Designing a minibinder against Replication factor A protein 3

The target is Replication factor A protein 3 from Hymenochaetaceae.

Target sequence: MENTPRVNSARLGDYVGRTVRLVGEVKRVKDLSAIVQATDMGQVEVKLTTKGDIESVESSFIEVIGTVEDANVMKLHGCINFGQCDLDLDLINFCINLSHDPKFAKIF

Starting binder sequence: PSIPELIEENRAILADLDRKRSQLSPEKQARSDYGRMAFNVLKKVFGAAEEMAAAGEDPAEVQRLMDQLADALRRLAKGLRGLQ

Predicted structure:
Amino acid sequence: MENTPRVNSARLGDYVGRTVRLVGEVKRVKDLSAIVQATDMGQVEVKLTTKGDIESVESSFIEVIGTVEDANVMKLHGCINFGQCDLDLDLINFCINLSHDPKFAKIF
Amino acid sequence: PSIPELIEENRAILADLDRKRSQLSPEKQARSDYGRMAFNVLKKVFGAAEEMAAAGEDPAEVQRLMDQLADALRRLAKGLRGLQ
Repeated sequence: MENTPRVNSARLGDYVGRTVRLVGEVKRVKDLSAIVQATDMGQVEVKLTTKGDIESVESSFIEVIGTVEDANVMKLHGCINFGQCDLDLDLINFCINLSHDPKFAKIF
Repeated sequence: PSIPELIEENRAILADLDRKRSQLSPEKQARSDYGRMAFNVLKKVFGAAEEMAAAGEDPAEVQRLMDQLADALRRLAKGLRGLQ
């Protein structure tokens, strides 16, 4: 299985050209663009291929699997819809940051 | 609390989480992808922090890290109760 790192918005700039996983709350979907608020509260523009790529009406939380195009822009490849899940975003963000901390690089 | 007390608290929470996660059906375990990620990260970092403590390395950082781990583990345990 290809390693697809989980990131927050602050880390996107380090991954330009790579595929990552980013979880967050869908804030807006318009045309072929969506705004997702990541676990660190940063907003990420997600470019869609089709209007149906994100099911925004029945979900507030998703994981975006996509290629990073810029420090705040991703191109969607896949989406996991968590539905009416009450995700603890602060806990997830803490764990994401721990997994990227250079102090722990040897164990991740 | 002291570093040894925090270590014992974190170890107890991790053991309880490990037991409760193993009691979930395989289907429910698979559905908690971020819960599994969080557990794995916290367990690995706890192990590293234990080694730092045993080496007497940077006790202020060990104290801070163990406090943060305890909070994170308690939050993870709360979320797991919602799956059971």

Every structure and binding change described here is a computer prediction, not a measurement.

Could L65F weaken the interaction with the target? In the starting binder, our first reference, L65 sits on helix 3 against target F104.

Result: Yes, it is predicted to weaken it. Phenylalanine keeps that contact and reaches target L98, so contacts alone do not explain the drop. The ring may be too bulky here.

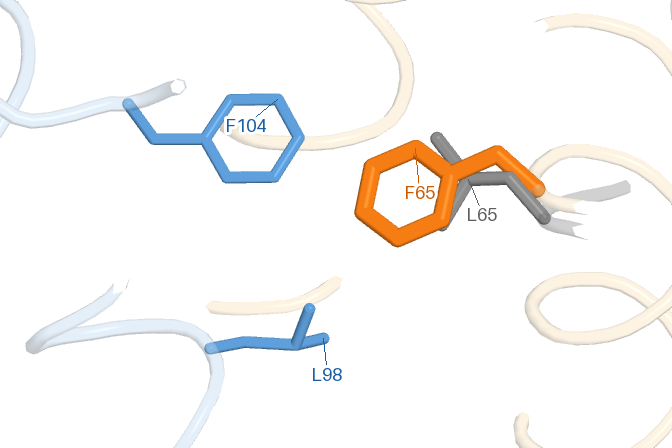
L65F beside target L98 and F104, with the old side chain gray, the new one orange and target residues blue. The close-ups each come from a single predicted structure, whose polar contacts are dashed; the discussion ignores those that don't recur across predictions.

True or false: R75K would boost affinity. On binder helix 3, R75 forms salt bridges with target D88 and D90.

Result: False; predicted affinity stays level, and R75 remains. Lysine only grazes target D88, D90 and L91, suggesting that the bridges add little.

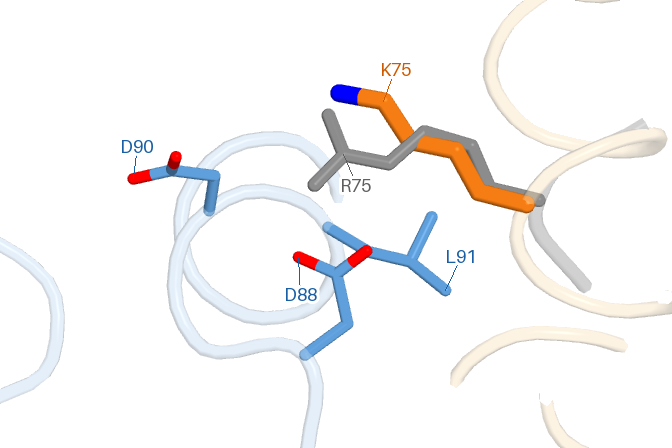
R75K with target D88, D90 and L91.

Does the R31L design gain or lose affinity compared with the reference? R31, on binder helix 2, has no lasting contact with the target.

Result: It gains predicted affinity and becomes the reference. Leucine settles against target F82 and L87. Binder E27 and A30 also reach F82, and binder A38 meets target C95. Binder D33 and Y34 lose their polar bonds to target R6, and Y34 leaves F82. An uncharged, medium-sized side chain probably suits this nonpolar patch better than arginine.

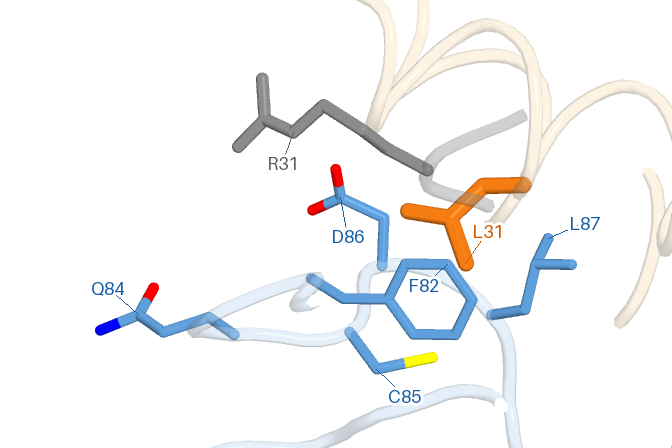
R31L, with the old binder overlaid on the new pose, near target F82, C85 and L87.

Is E27P with Q68I an improvement on the reference? Binder E27, on helix 2, touches target F82, while Q68, on helix 3, touches target F94.

Result: No, a large predicted step backward. Isoleucine still meets F94, but proline leaves the target, and binder R64 nears the like charge of target K103. Proline may distort the helix, though the pair does not isolate either swap.

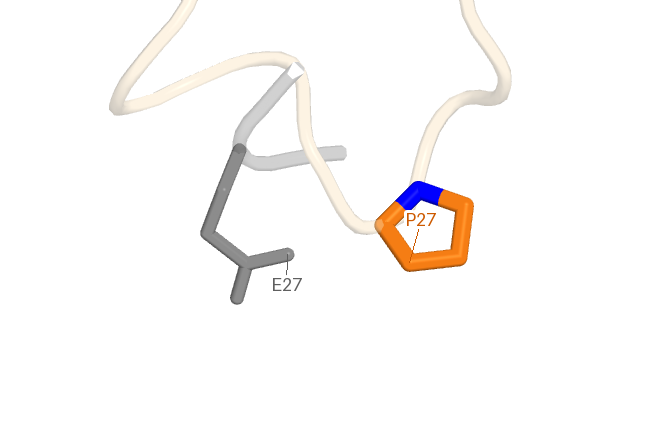
E27P, with the old binder overlaid on the new pose and no target residue near enough to show.

Is binding gained or reduced with Y34L and M37W, both on helix 2? Binder Y34 contacts target R6, V23, E63 and I92, hydrogen bonding to E63. Binder M37 touches R6.

Result: Gained, by prediction, and both swaps join the reference. Leucine lies against target R6, F82, L87 and I92, while tryptophan spans target R6, C95 and I96. Binder L31 shifts from target L87 to C85. Broader nonpolar coverage may outweigh the lost hydrogen bond, but the credit belongs to the pair.

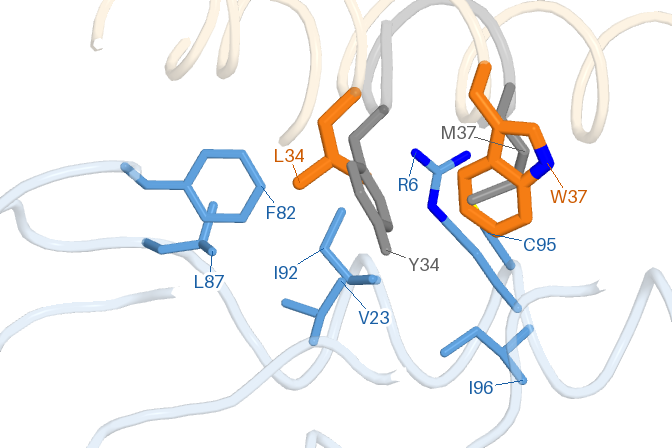
Y34L and M37W among target R6, F82, L87, I92, C95 and I96.

Could W37V with R75Y weaken the interaction? Binder W37 covers target R6, C95 and I96, and binder R75 pairs with target D88 and D90.

Result: Yes, the predicted weakening is large. Valine reaches only R6, and tyrosine skims target D88 and L91 without salt bridges. Losing the broad tryptophan ring is a plausible cause, although tyrosine may contribute.

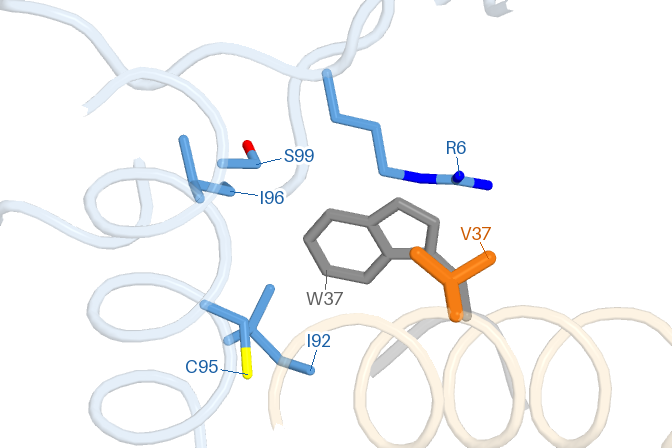
W37V with target R6, C95 and I96.

True or false: A38E would boost affinity. On binder helix 2, A38 only brushes target C95.

Result: False; predicted affinity goes down. Glutamate presses against target L91 and C95, while binder E27 and L34 lose target F82 and L87, respectively. Burying a charge against this nonpolar surface is probably costly.

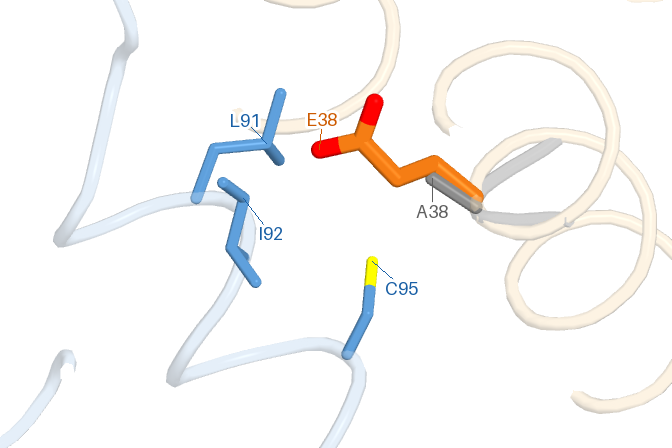
A38E facing target L91, I92 and C95.

Does the design with V41T and R75K gain or lose affinity? Binder V41, on helix 2, touches target C95, L98 and F108, and binder R75 bridges to target D88 and D90.

Result: Neither; computed affinity is conserved, and the reference stands. Threonine loses L98, and lysine trades the bridges for target L91. Threonine's valine-like shape may limit the damage, and new contacts elsewhere, such as binder L34 with target V23, may compensate.

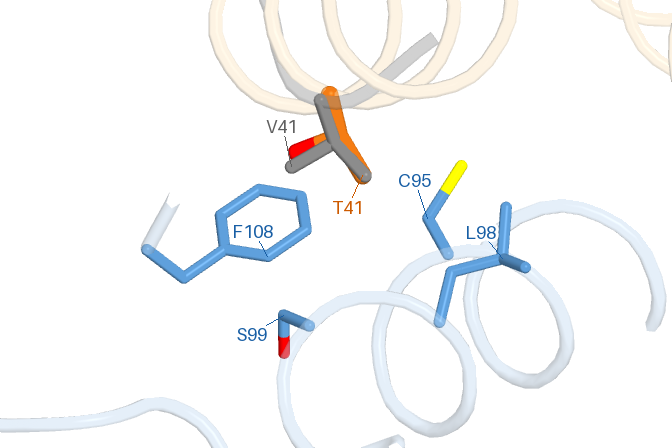
V41T with target C95, L98 and F108.

Is R75L an improvement on the reference? It removes the binder charge facing target D88 and D90.

Result: No, the two are predicted to be roughly equal. Leucine makes only faint contact with target D88 and L91. The salt bridges seem dispensable, perhaps because water competes for those charges.

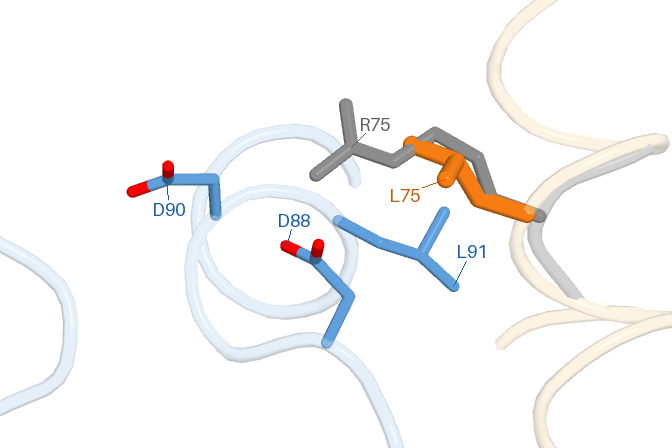
R75L near target D88, D90 and L91.

Is binding gained or reduced with K43E and G82A? Neither binder K43, on helix 2, nor binder G82, on helix 3, holds a contact with the target.

Result: Neither; modelled binding is about unchanged. The new residues also stay clear of the target, which likely explains why even a charge reversal matters so little.

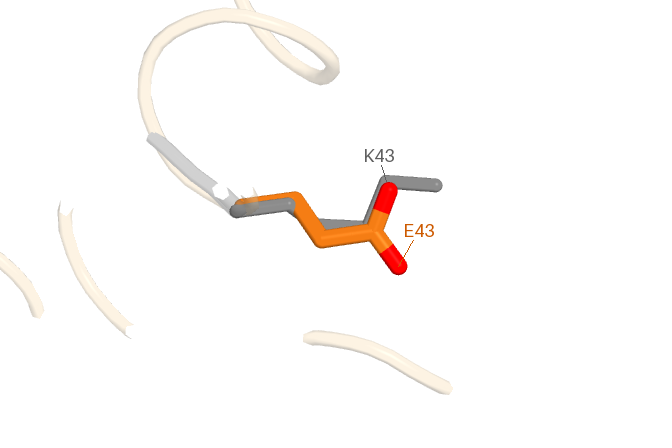
K43E, with no target residue near enough to show.

Could M52I weaken the interaction? M52, on binder helix 2, just grazes target F104.

Result: Unlikely; binding is expected to stay similar. Isoleucine falls out of contact, binder L65 loses F104, and binder R75 loses its bridge to target D90. These losses appear tolerable.

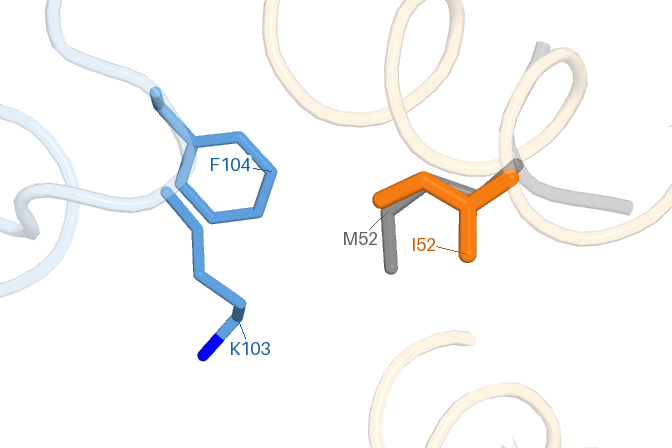
M52I near target K103 and F104.

True or false: E27D would boost affinity. Binder E27 rests against target F82.

Result: False; computed affinity goes down. Aspartate has no stable contact with the target. It keeps the charge but is one carbon shorter, so reach probably matters here.

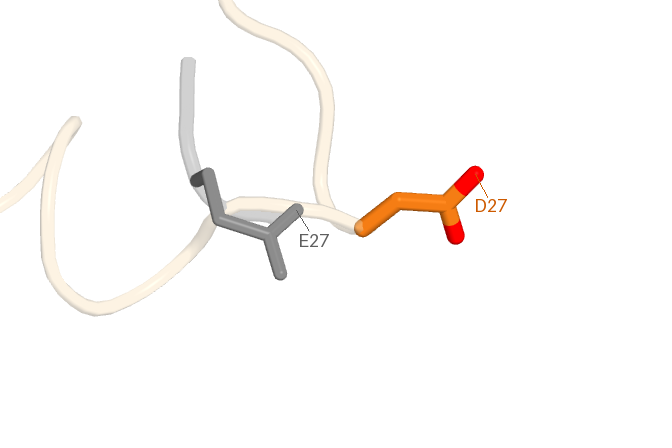
E27D, with the old binder overlaid on the new pose and no target residue near enough to show.

Does R75K alone gain or lose affinity on the present reference? Binder R75 still pairs with target D88 and D90.

Result: Neither; predicted affinity is conserved. Lysine leans on target D88 and L91 without a salt bridge, again suggesting that charge pairing is optional here.

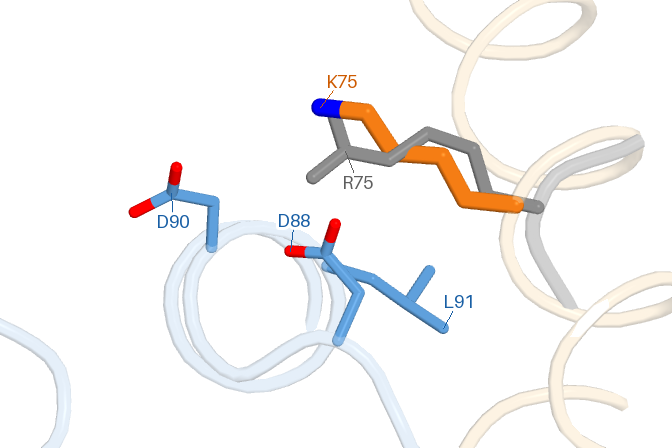
R75K beside target D88, D90 and L91.

Is A30G an improvement on the reference? On binder helix 2, the methyl group of A30 meets target F82.

Result: No, a predicted step backward. Glycine scarcely reaches target I80 and F82, and binder E27 also loses F82. Removing the methyl probably costs both contact and helix stability.

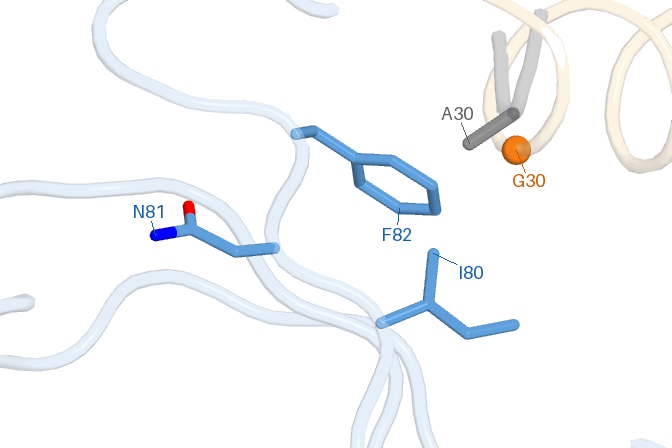
A30G with target I80, N81 and F82.

Is binding gained or reduced with L31Q and A48M, both on helix 2? Binder L31 touches target F82 and C85, and binder A48 touches target F104.

Result: Neither; predicted binding is about unchanged, so the reference stays. Glutamine keeps leucine's partners and hydrogen bonds to the backbone of F82, which may offset its polarity. Methionine adds target K106 and I107. The swaps could each be neutral or could cancel out.

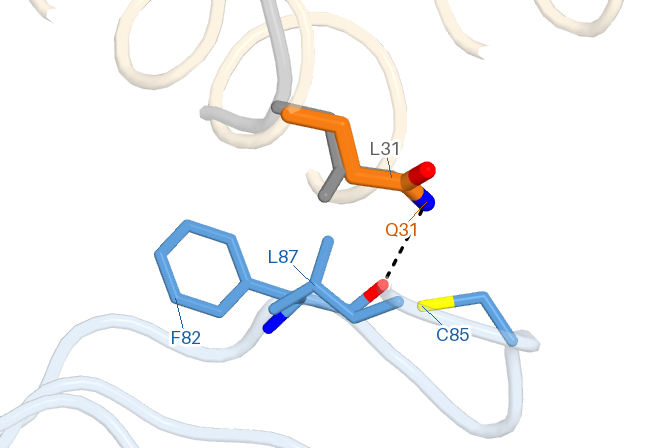
L31Q with target F82, C85 and L87.

Could Q68M weaken the interaction? Binder Q68 lies against target F94.

Result: Unlikely; modelled binding stays similar. Methionine meets the same ring, and binder R75 loses its bridge to target D90. A side chain of similar length seems to serve, polar or not.

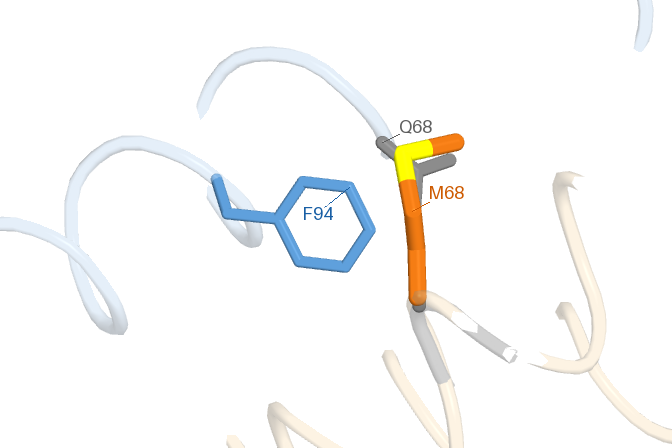
Q68M beside target F94.

True or false: A30F would boost affinity. Binder A30 touches target F82.

Result: False; predicted affinity stays level, and A30 remains. Phenylalanine keeps F82 and adds target E63 and I80. There seems to be room for a ring, but extra contacts need not bring a gain.

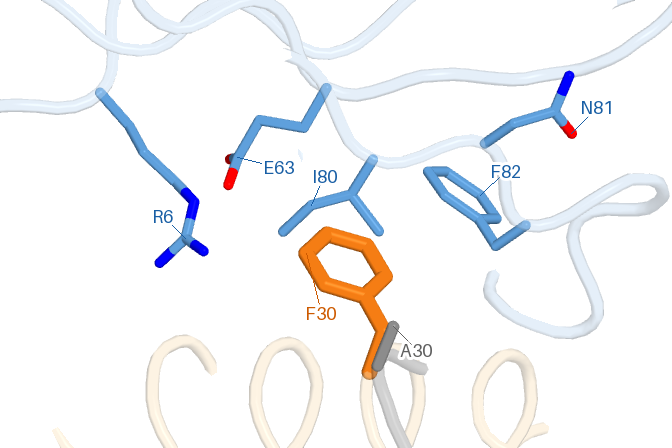
A30F with target E63, I80 and F82.

Does the design with L31F and K44R gain or lose affinity? On helix 2, binder L31 meets target F82 and C85, and binder K44 meets target F108.

Result: It loses predicted affinity by a wide margin. Arginine keeps F108 and adds target I107, with a hydrogen bond to its backbone. Phenylalanine, however, leaves the target, and binder E27 and A30 both lose F82. An oversized ring may dislodge this end of the helix, though neither swap is tested alone.

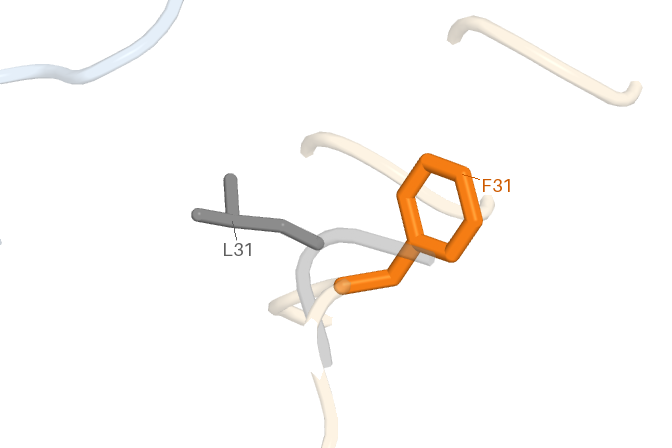
L31F, with the old binder overlaid on the new pose and no target residue near enough to show.

The best design carries R31L, Y34L and M37W. Its interface is modelled with confidence, and it is predicted to bind far better than the start.

Final binder sequence: PSIPELIEENRAILADLDRKRSQLSPEKQALSDLGRWAFNVLKKVFGAAEEMAAAGEDPAEVQRLMDQLADALRRLAKGLRGLQ

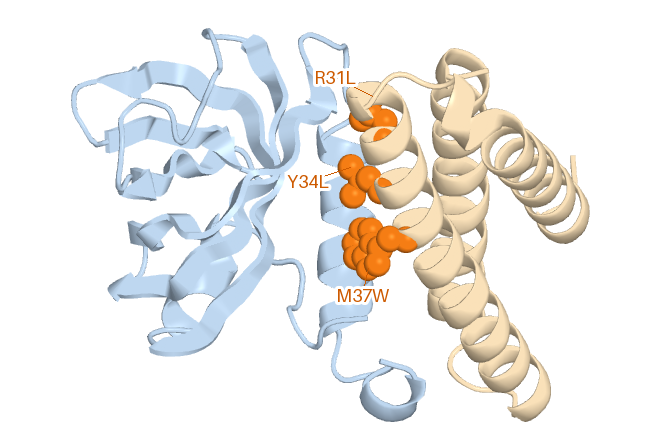
The final complex, with the target pale blue, the binder pale orange and the side chains changed by R31L, Y34L and M37W as orange spheres.

The predictions favor a largely nonpolar face on binder helix 2. Around target F82, they favor glutamate's reach at binder position 27, at least a methyl group at 30, and an uncharged, medium-sized residue such as leucine at 31. Binder L34 and W37 are favored as a pair, covering target R6 and its nonpolar neighbors.

Farther along, binder V41, L42, K44, V45 and A48 supply mostly aliphatic contact to target F94, C95, L98, F104 and F108. On helix 3, binder L65, Q68, A72 and L76 extend that surface, and E61 pairs with target K103. Binder position 75 accepts lysine or leucine, so its salt bridges look optional.

The predictions disfavor aspartate at binder position 27, glycine at 30, glutamate at 38 and phenylalanine at 65. Proline at 27, phenylalanine at 31 and valine at 37 also look risky, although that evidence comes only from paired swaps.